User: What surface does this 64-residue minibinder cover on its target, a phosphoribosyltransferase domain-containing protein from Erysipelothrix rhusiopathiae?

Target: MCCEQLKSKKFYREDLSVKTCVLYAYHGFIRNLILRYKVYDDYHLKRYLFEYHRLWIRFHYSRYEYVIAPSNTTNSSKLNHLEILVENLGLKHSGINLVNNAPIKQAHCNSKERRRIRNYITLEKTPLKKTTKILIIDDIVTTGNTLEAIADQIKPFANHIEALCLAGTLTKLK

Starting binder: MSIPELEAELEATYAEYRRVLFKIFRGYVDRGEEPSPEDEAEFFRLPRYAHQLAVALARAEAAA

Advisor: The binder's two helices cover a largely helical patch, including the target's hydrophobic Phe29, Leu33 and Leu45, aromatic Tyr48 and Tyr52, and charged Arg36 and Asp42. All structures and binding outcomes here are computed, not measured. Each trial is made from, and compared with, the baseline: the best design so far.

User: Binder Tyr17 hydrogen-bonds to target Asp42 and rests against Asp42 and His44. How does tyrosine 17 to glutamine affect binding?

Advisor: Predicted binding strength falls sharply. No reliable pose emerges, suggesting that this starting arrangement depends on the ring's packing.

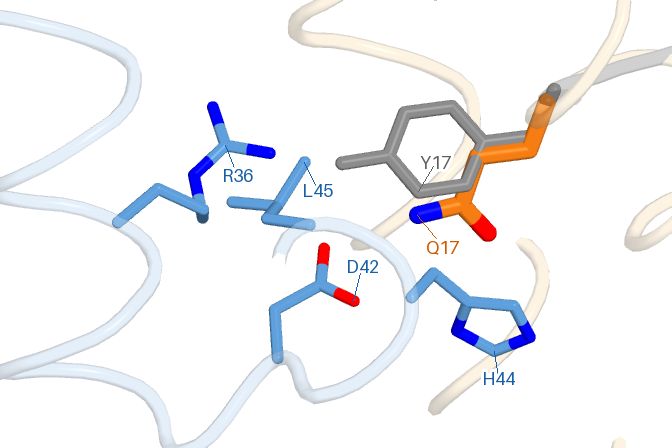
Tyrosine 17 to glutamine, overlaid on the baseline pose near target Asp42 and His44, with the old side chain gray, the new one orange and target residues blue. Only one of the repeated predictions is pictured each time, with dashes for its possible hydrogen bonds; the text goes by what most predictions agree on, which may be fewer bonds.

User: Binder Arg48 has no lasting target contact. Would binding suffer with arginine 48 to leucine?

Advisor: No, it is predicted to hold steady. Leucine finds no partner either.

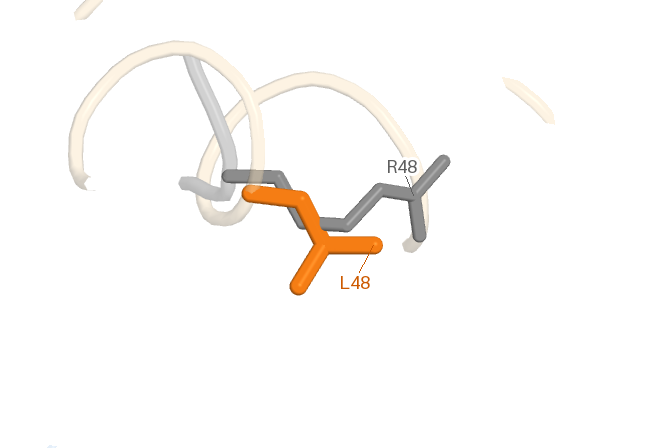
Arginine 48 to leucine, with no target residue close enough to draw.

User: Binder Ile24 touches target Phe29, Glu34 touches Gly28 and hydrogen-bonds to Phe29's backbone, and Phe44 meets Asn32. Assess isoleucine 24 to alanine, glutamate 34 to aspartate and phenylalanine 44 to glycine together.

Advisor: A loss of affinity is predicted, and the binder's placement becomes uncertain. All three side chains shrink, probably costing contact, but their effects cannot be separated.

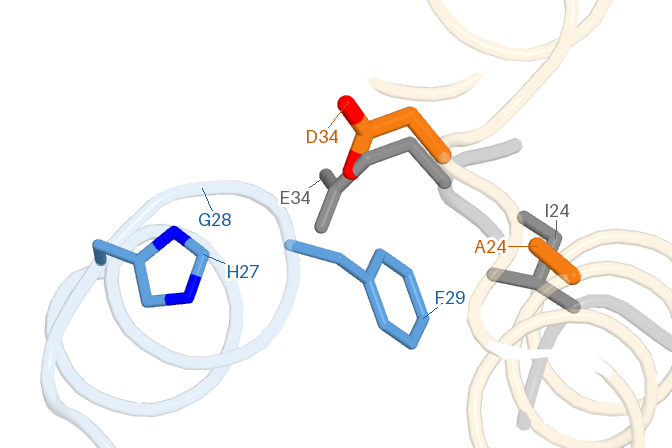
Glutamate 34 to aspartate and isoleucine 24 to alanine, near target Gly28 and Phe29.

User: Binder Phe43 lies against target Phe29, Asn32, Leu33 and Arg36, while binder Phe44 meets Asn32 and Asp30 has no steady partner. Would aspartate 30 to glutamate, phenylalanine 43 to isoleucine and phenylalanine 44 to tyrosine make binding worse or better?

Advisor: Worse, in the prediction. With no dependable pose, contacts cannot show which mutation matters.

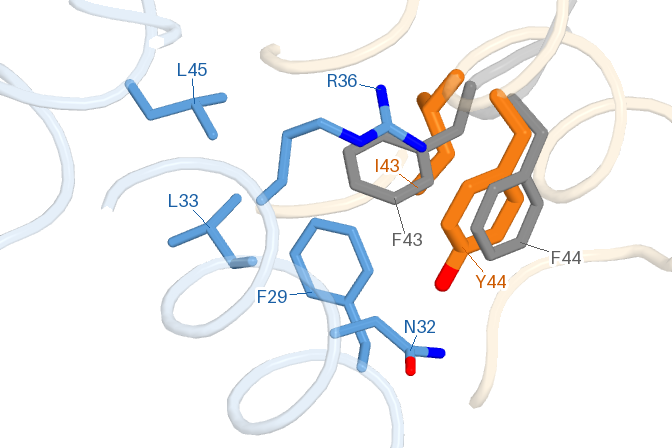
Phenylalanine 43 to isoleucine and phenylalanine 44 to tyrosine, overlaid on the baseline pose near target Phe29 and Asn32.

User: I'm thinking about phenylalanine 43 to tyrosine alone, at that same site. Worth it?

Advisor: Not for binding; little change is expected. Tyrosine loses target Leu33 but keeps the other three partners, adding a hydrogen bond to Asn32 and a backbone one with Arg36. The exchange appears roughly even.

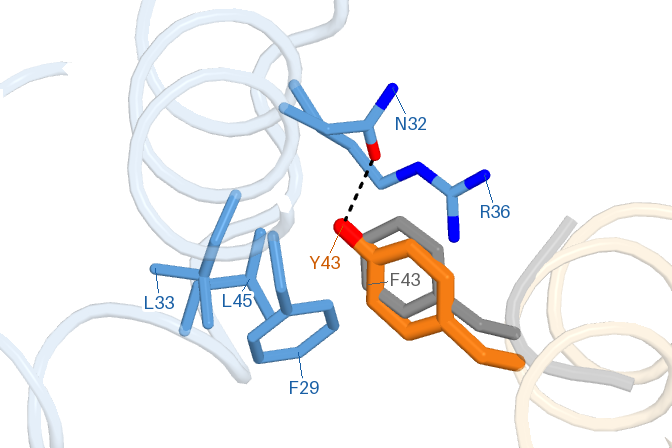
Phenylalanine 43 to tyrosine, near target Asn32, Leu33 and Arg36.

User: And what is the impact of removing that ring, with phenylalanine 43 to glutamine?

Advisor: Computed binding strength drops steeply, leaving no convincing pose. A polar amide probably suits the target's Phe29 and Leu33 poorly.

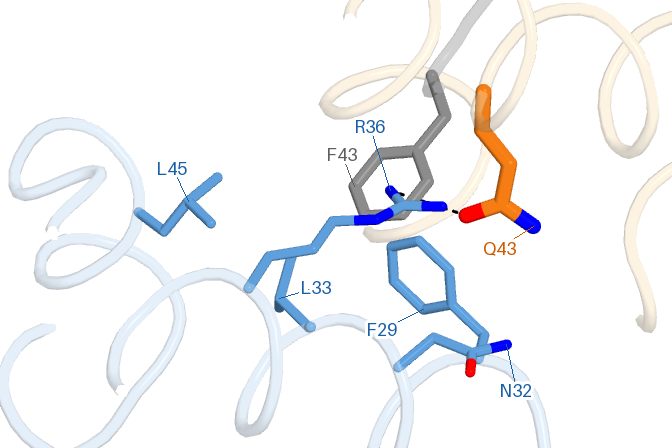
Phenylalanine 43 to glutamine, near target Phe29 and Leu33.

User: Binder Phe25 sits against target Tyr24, Tyr48 and Tyr52. Would binding suffer with phenylalanine 25 to leucine?

Advisor: No, predicted binding improves greatly, making this the baseline. Leucine touches target Leu49 and Tyr52, and the pose shifts, bringing binder Tyr14, Tyr17 and Arg18 onto target Tyr48. The smaller side chain may let the first helix settle more favorably.

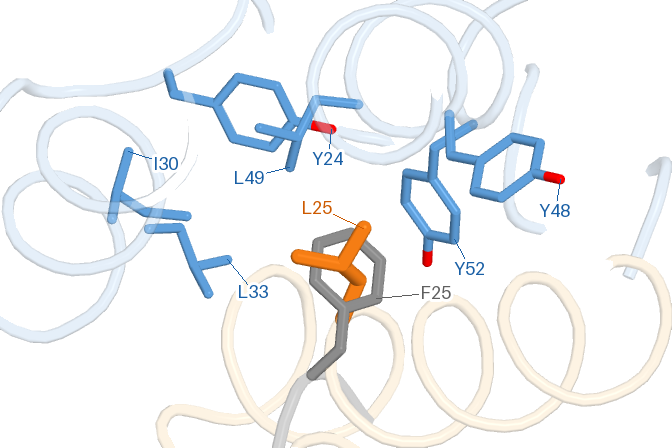
Phenylalanine 25 to leucine, near target Tyr24, Tyr48, Leu49 and Tyr52.

User: Binder Tyr17 now touches target Tyr48 and still hydrogen-bonds to Asp42. Is tyrosine 17 to threonine likely to gain or lose affinity?

Advisor: It is expected to lose affinity. Threonine keeps target Tyr48, but the pose moves and the Asp42 bond disappears. The side chain is probably too short to reach the carboxylate.

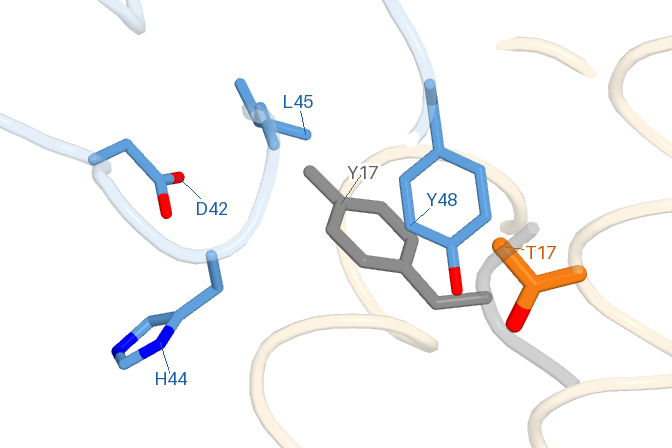
Tyrosine 17 to threonine, near target Asp42 and Tyr48.

User: Binder Arg18 touches target Tyr48 and forms a salt bridge with Glu51. Binder Leu21 meets Leu45 and Tyr48, and Arg26 has packing and a backbone hydrogen bond with target Tyr52. Hypothetically, would arginine 18 to serine, leucine 21 to alanine and arginine 26 to tyrosine bind worse or better?

Advisor: Far worse, as modelled. Serine and alanine retain only target Tyr48, while tyrosine leaves Tyr52 for Glu4. Lost packing and polar bonds may both contribute, but no mutation is isolated.

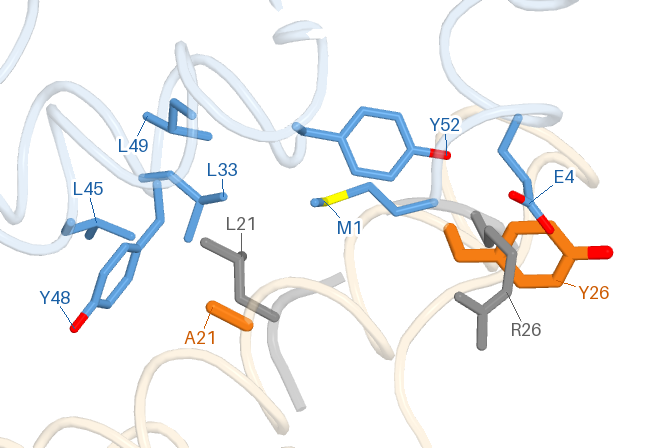
Arginine 26 to tyrosine and leucine 21 to alanine, near target Glu4, Leu45, Tyr48 and Tyr52.

User: Binder Tyr17 contacts target Asp42 and Tyr48, Phe43 now touches Leu33 and Leu45, and Ala54 has no steady partner. Are tyrosine 17 to glutamine, phenylalanine 43 to isoleucine and alanine 54 to arginine worth combining?

Advisor: Probably, yes. A gain in binding is predicted, and all three enter the baseline. Glutamine keeps both partners, isoleucine adds target Phe29, and arginine hydrogen-bonds to the backbone of target Tyr40. None can take sole credit. Glutamine, so costly in the starting design, may be tolerated because the shifted pose no longer relies on a ring against target Asp42 and His44.

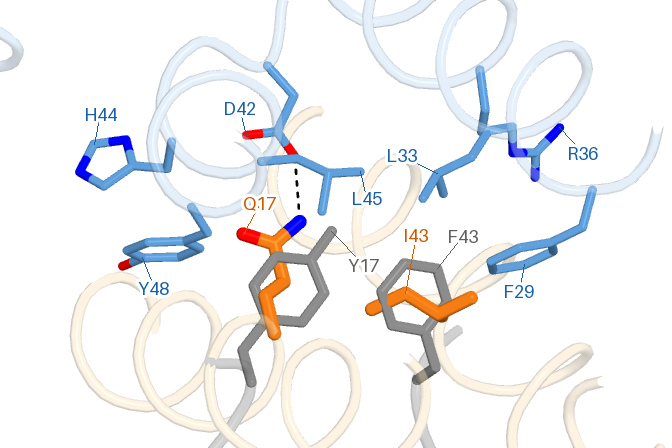
Tyrosine 17 to glutamine and phenylalanine 43 to isoleucine, near target Phe29, Leu33, Asp42 and Tyr48.

User: With binder Gln17 holding those contacts to target Asp42 and Tyr48, what does glutamine 17 to isoleucine do?

Advisor: Predicted binding strength is essentially unaffected, so glutamine stays. Isoleucine lies against target Leu45 and Tyr48, while binder Tyr14 takes over the hydrogen bond to Asp42, which may compensate.

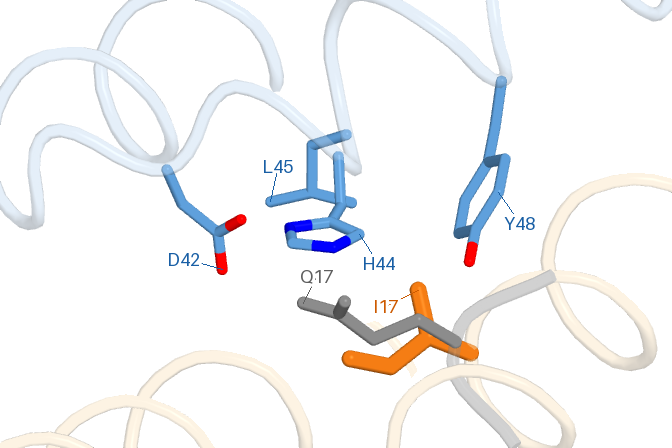
Glutamine 17 to isoleucine, near target Asp42, Leu45 and Tyr48.

User: Binder Phe44 now covers target Phe29, Asn32, Leu33 and Arg36, with a backbone hydrogen bond to the last. Would phenylalanine 44 to tyrosine hurt binding?

Advisor: No, it is expected to hold steady. Those contacts all persist, so the hydroxyl seems to add little.

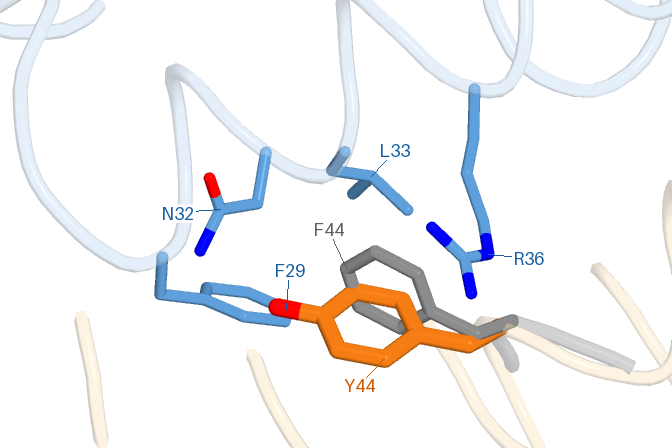
Phenylalanine 44 to tyrosine, near target Phe29, Asn32, Leu33 and Arg36.

User: Binder Arg48 now touches target Tyr40. Does arginine 48 to valine stand to gain or lose affinity?

Advisor: Likely neither; modelled affinity holds. Valine touches target Arg36 and Tyr40, suggesting that positive charge is unnecessary here.

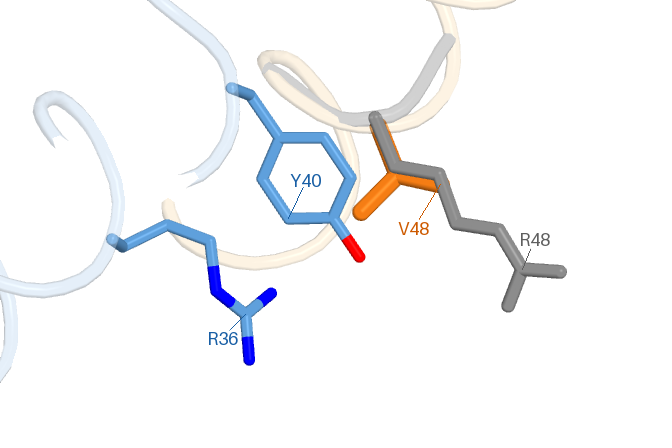
Arginine 48 to valine, near target Arg36 and Tyr40.

User: Binder Leu21 rests against target Tyr48 and Leu49. Would leucine 21 to phenylalanine make binding worse or better?

Advisor: Much worse, by prediction. The ring reaches target Leu33, Tyr37, Leu45 and Tyr48, but binder Gln17 loses Tyr48 and Arg26 loses its backbone bond with Tyr52. The extra bulk probably unsettles neighboring contacts along the helix.

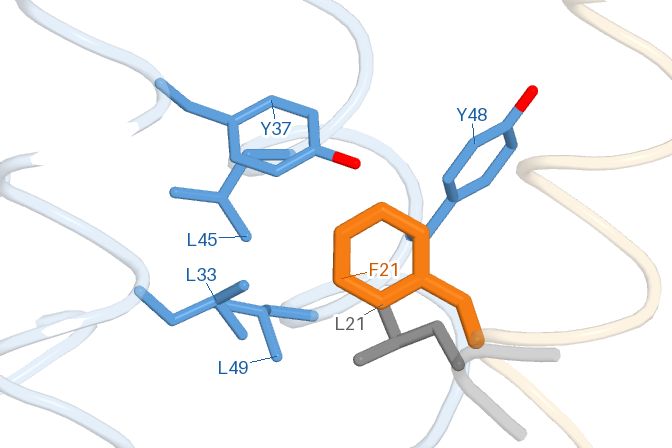
Leucine 21 to phenylalanine, near target Leu33, Tyr37, Leu45 and Tyr48.

User: Binder Glu40 touches target Phe29, Ala41 has no steady partner, and Pro47 meets target Arg36, Tyr40 and Asp42. I'm considering glutamate 40 to alanine, alanine 41 to serine and proline 47 to leucine. Worth it?

Advisor: Not for binding; no real change is expected. Alanine only grazes target Phe29, serine stays unengaged, and leucine adds target Tyr37 and Leu45. Losses elsewhere, including binder Phe44's backbone bond, may offset the added packing.

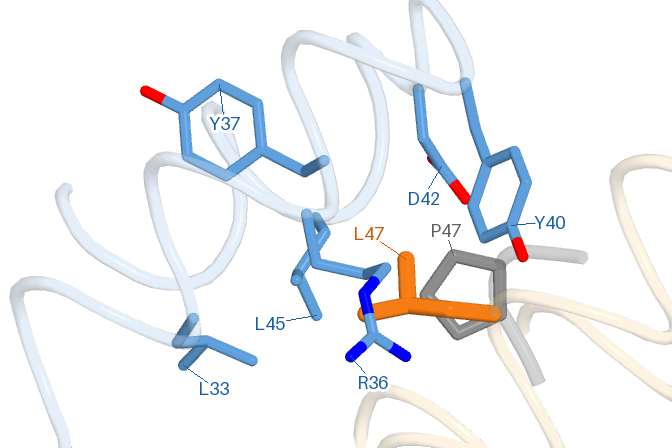
Proline 47 to leucine, near target Arg36, Tyr37, Tyr40 and Leu45.

User: Binder Arg26 contacts target Tyr52, Pro47 has those same three partners, and Arg48 touches Tyr40. What is the impact of arginine 26 to valine, proline 47 to arginine and arginine 48 to isoleucine?

Advisor: Predicted binding strength decreases. Valine keeps target Tyr52 and adds Met1, while isoleucine loses contact. The new arginine touches target Tyr37, hydrogen-bonds to Leu33's backbone and forms a salt bridge with Asp42. Binder Gln17 loses its own Asp42 bond, so competition is possible, though this trial isolates no cause.

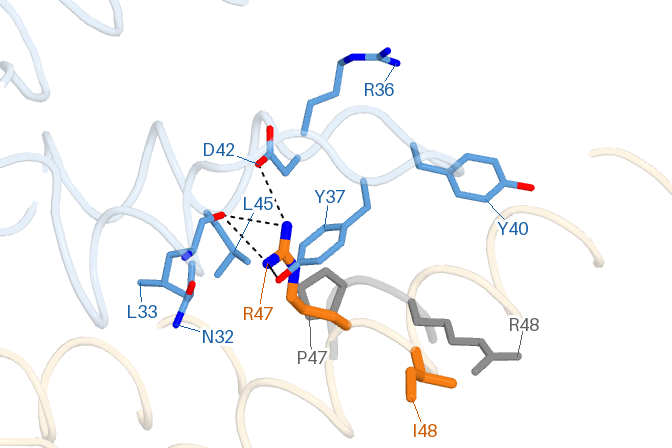
Proline 47 to arginine and arginine 48 to isoleucine, near target Leu33, Tyr37, Tyr40 and Asp42.

User: Binder Arg18 leans on target Tyr48. Would binding suffer with arginine 18 to leucine?

Advisor: No, computed binding stays about level. Leucine keeps that contact, which suggests that a nonpolar surface is enough.

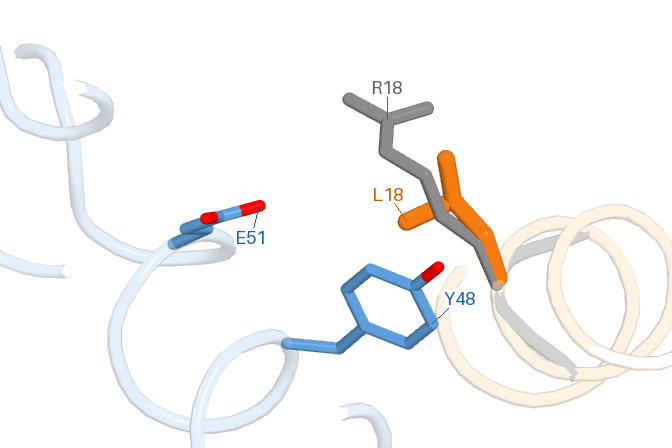
Arginine 18 to leucine, near target Tyr48 and Glu51.

User: Which design ranks best overall?

Advisor: The one combining phenylalanine 25 to leucine, tyrosine 17 to glutamine, phenylalanine 43 to isoleucine and alanine 54 to arginine. Its interface is confidently modelled, and its predicted binding is far better than the starting design's.

Final binder: MSIPELEAELEATYAEQRRVLFKILRGYVDRGEEPSPEDEAEIFRLPRYAHQLRVALARAEAAA

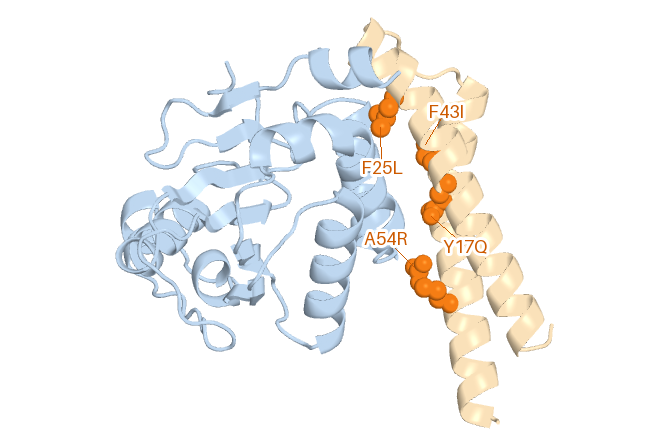
The final complex, with the target pale blue, the binder pale orange and side chains that differ from the start as orange spheres.

User: So what does this target want from a binder?

Advisor: On the binder's first helix, the predictions favor leucines at 21 and 25, against target Tyr24, Tyr48, Leu49 and Tyr52. They also appear to favor a hydrogen bond to target Asp42, from binder position 17 or, failing that, Tyr14.

On the second helix, they favor a hydrophobic side chain at 43 and accept phenylalanine or tyrosine at 44, covering target Phe29 and Leu33. Binder Arg54 reaches target Tyr40's backbone, though its separate value is untested. Positions 18 and 48 tolerate nonpolar replacements.

The predictions argue against phenylalanine at 21 or 25, threonine at 17 and, at least in the starting pose, glutamine at 43. They favor side chains that fit the current pose, since one that touches more of the target can cost its neighbors their contacts.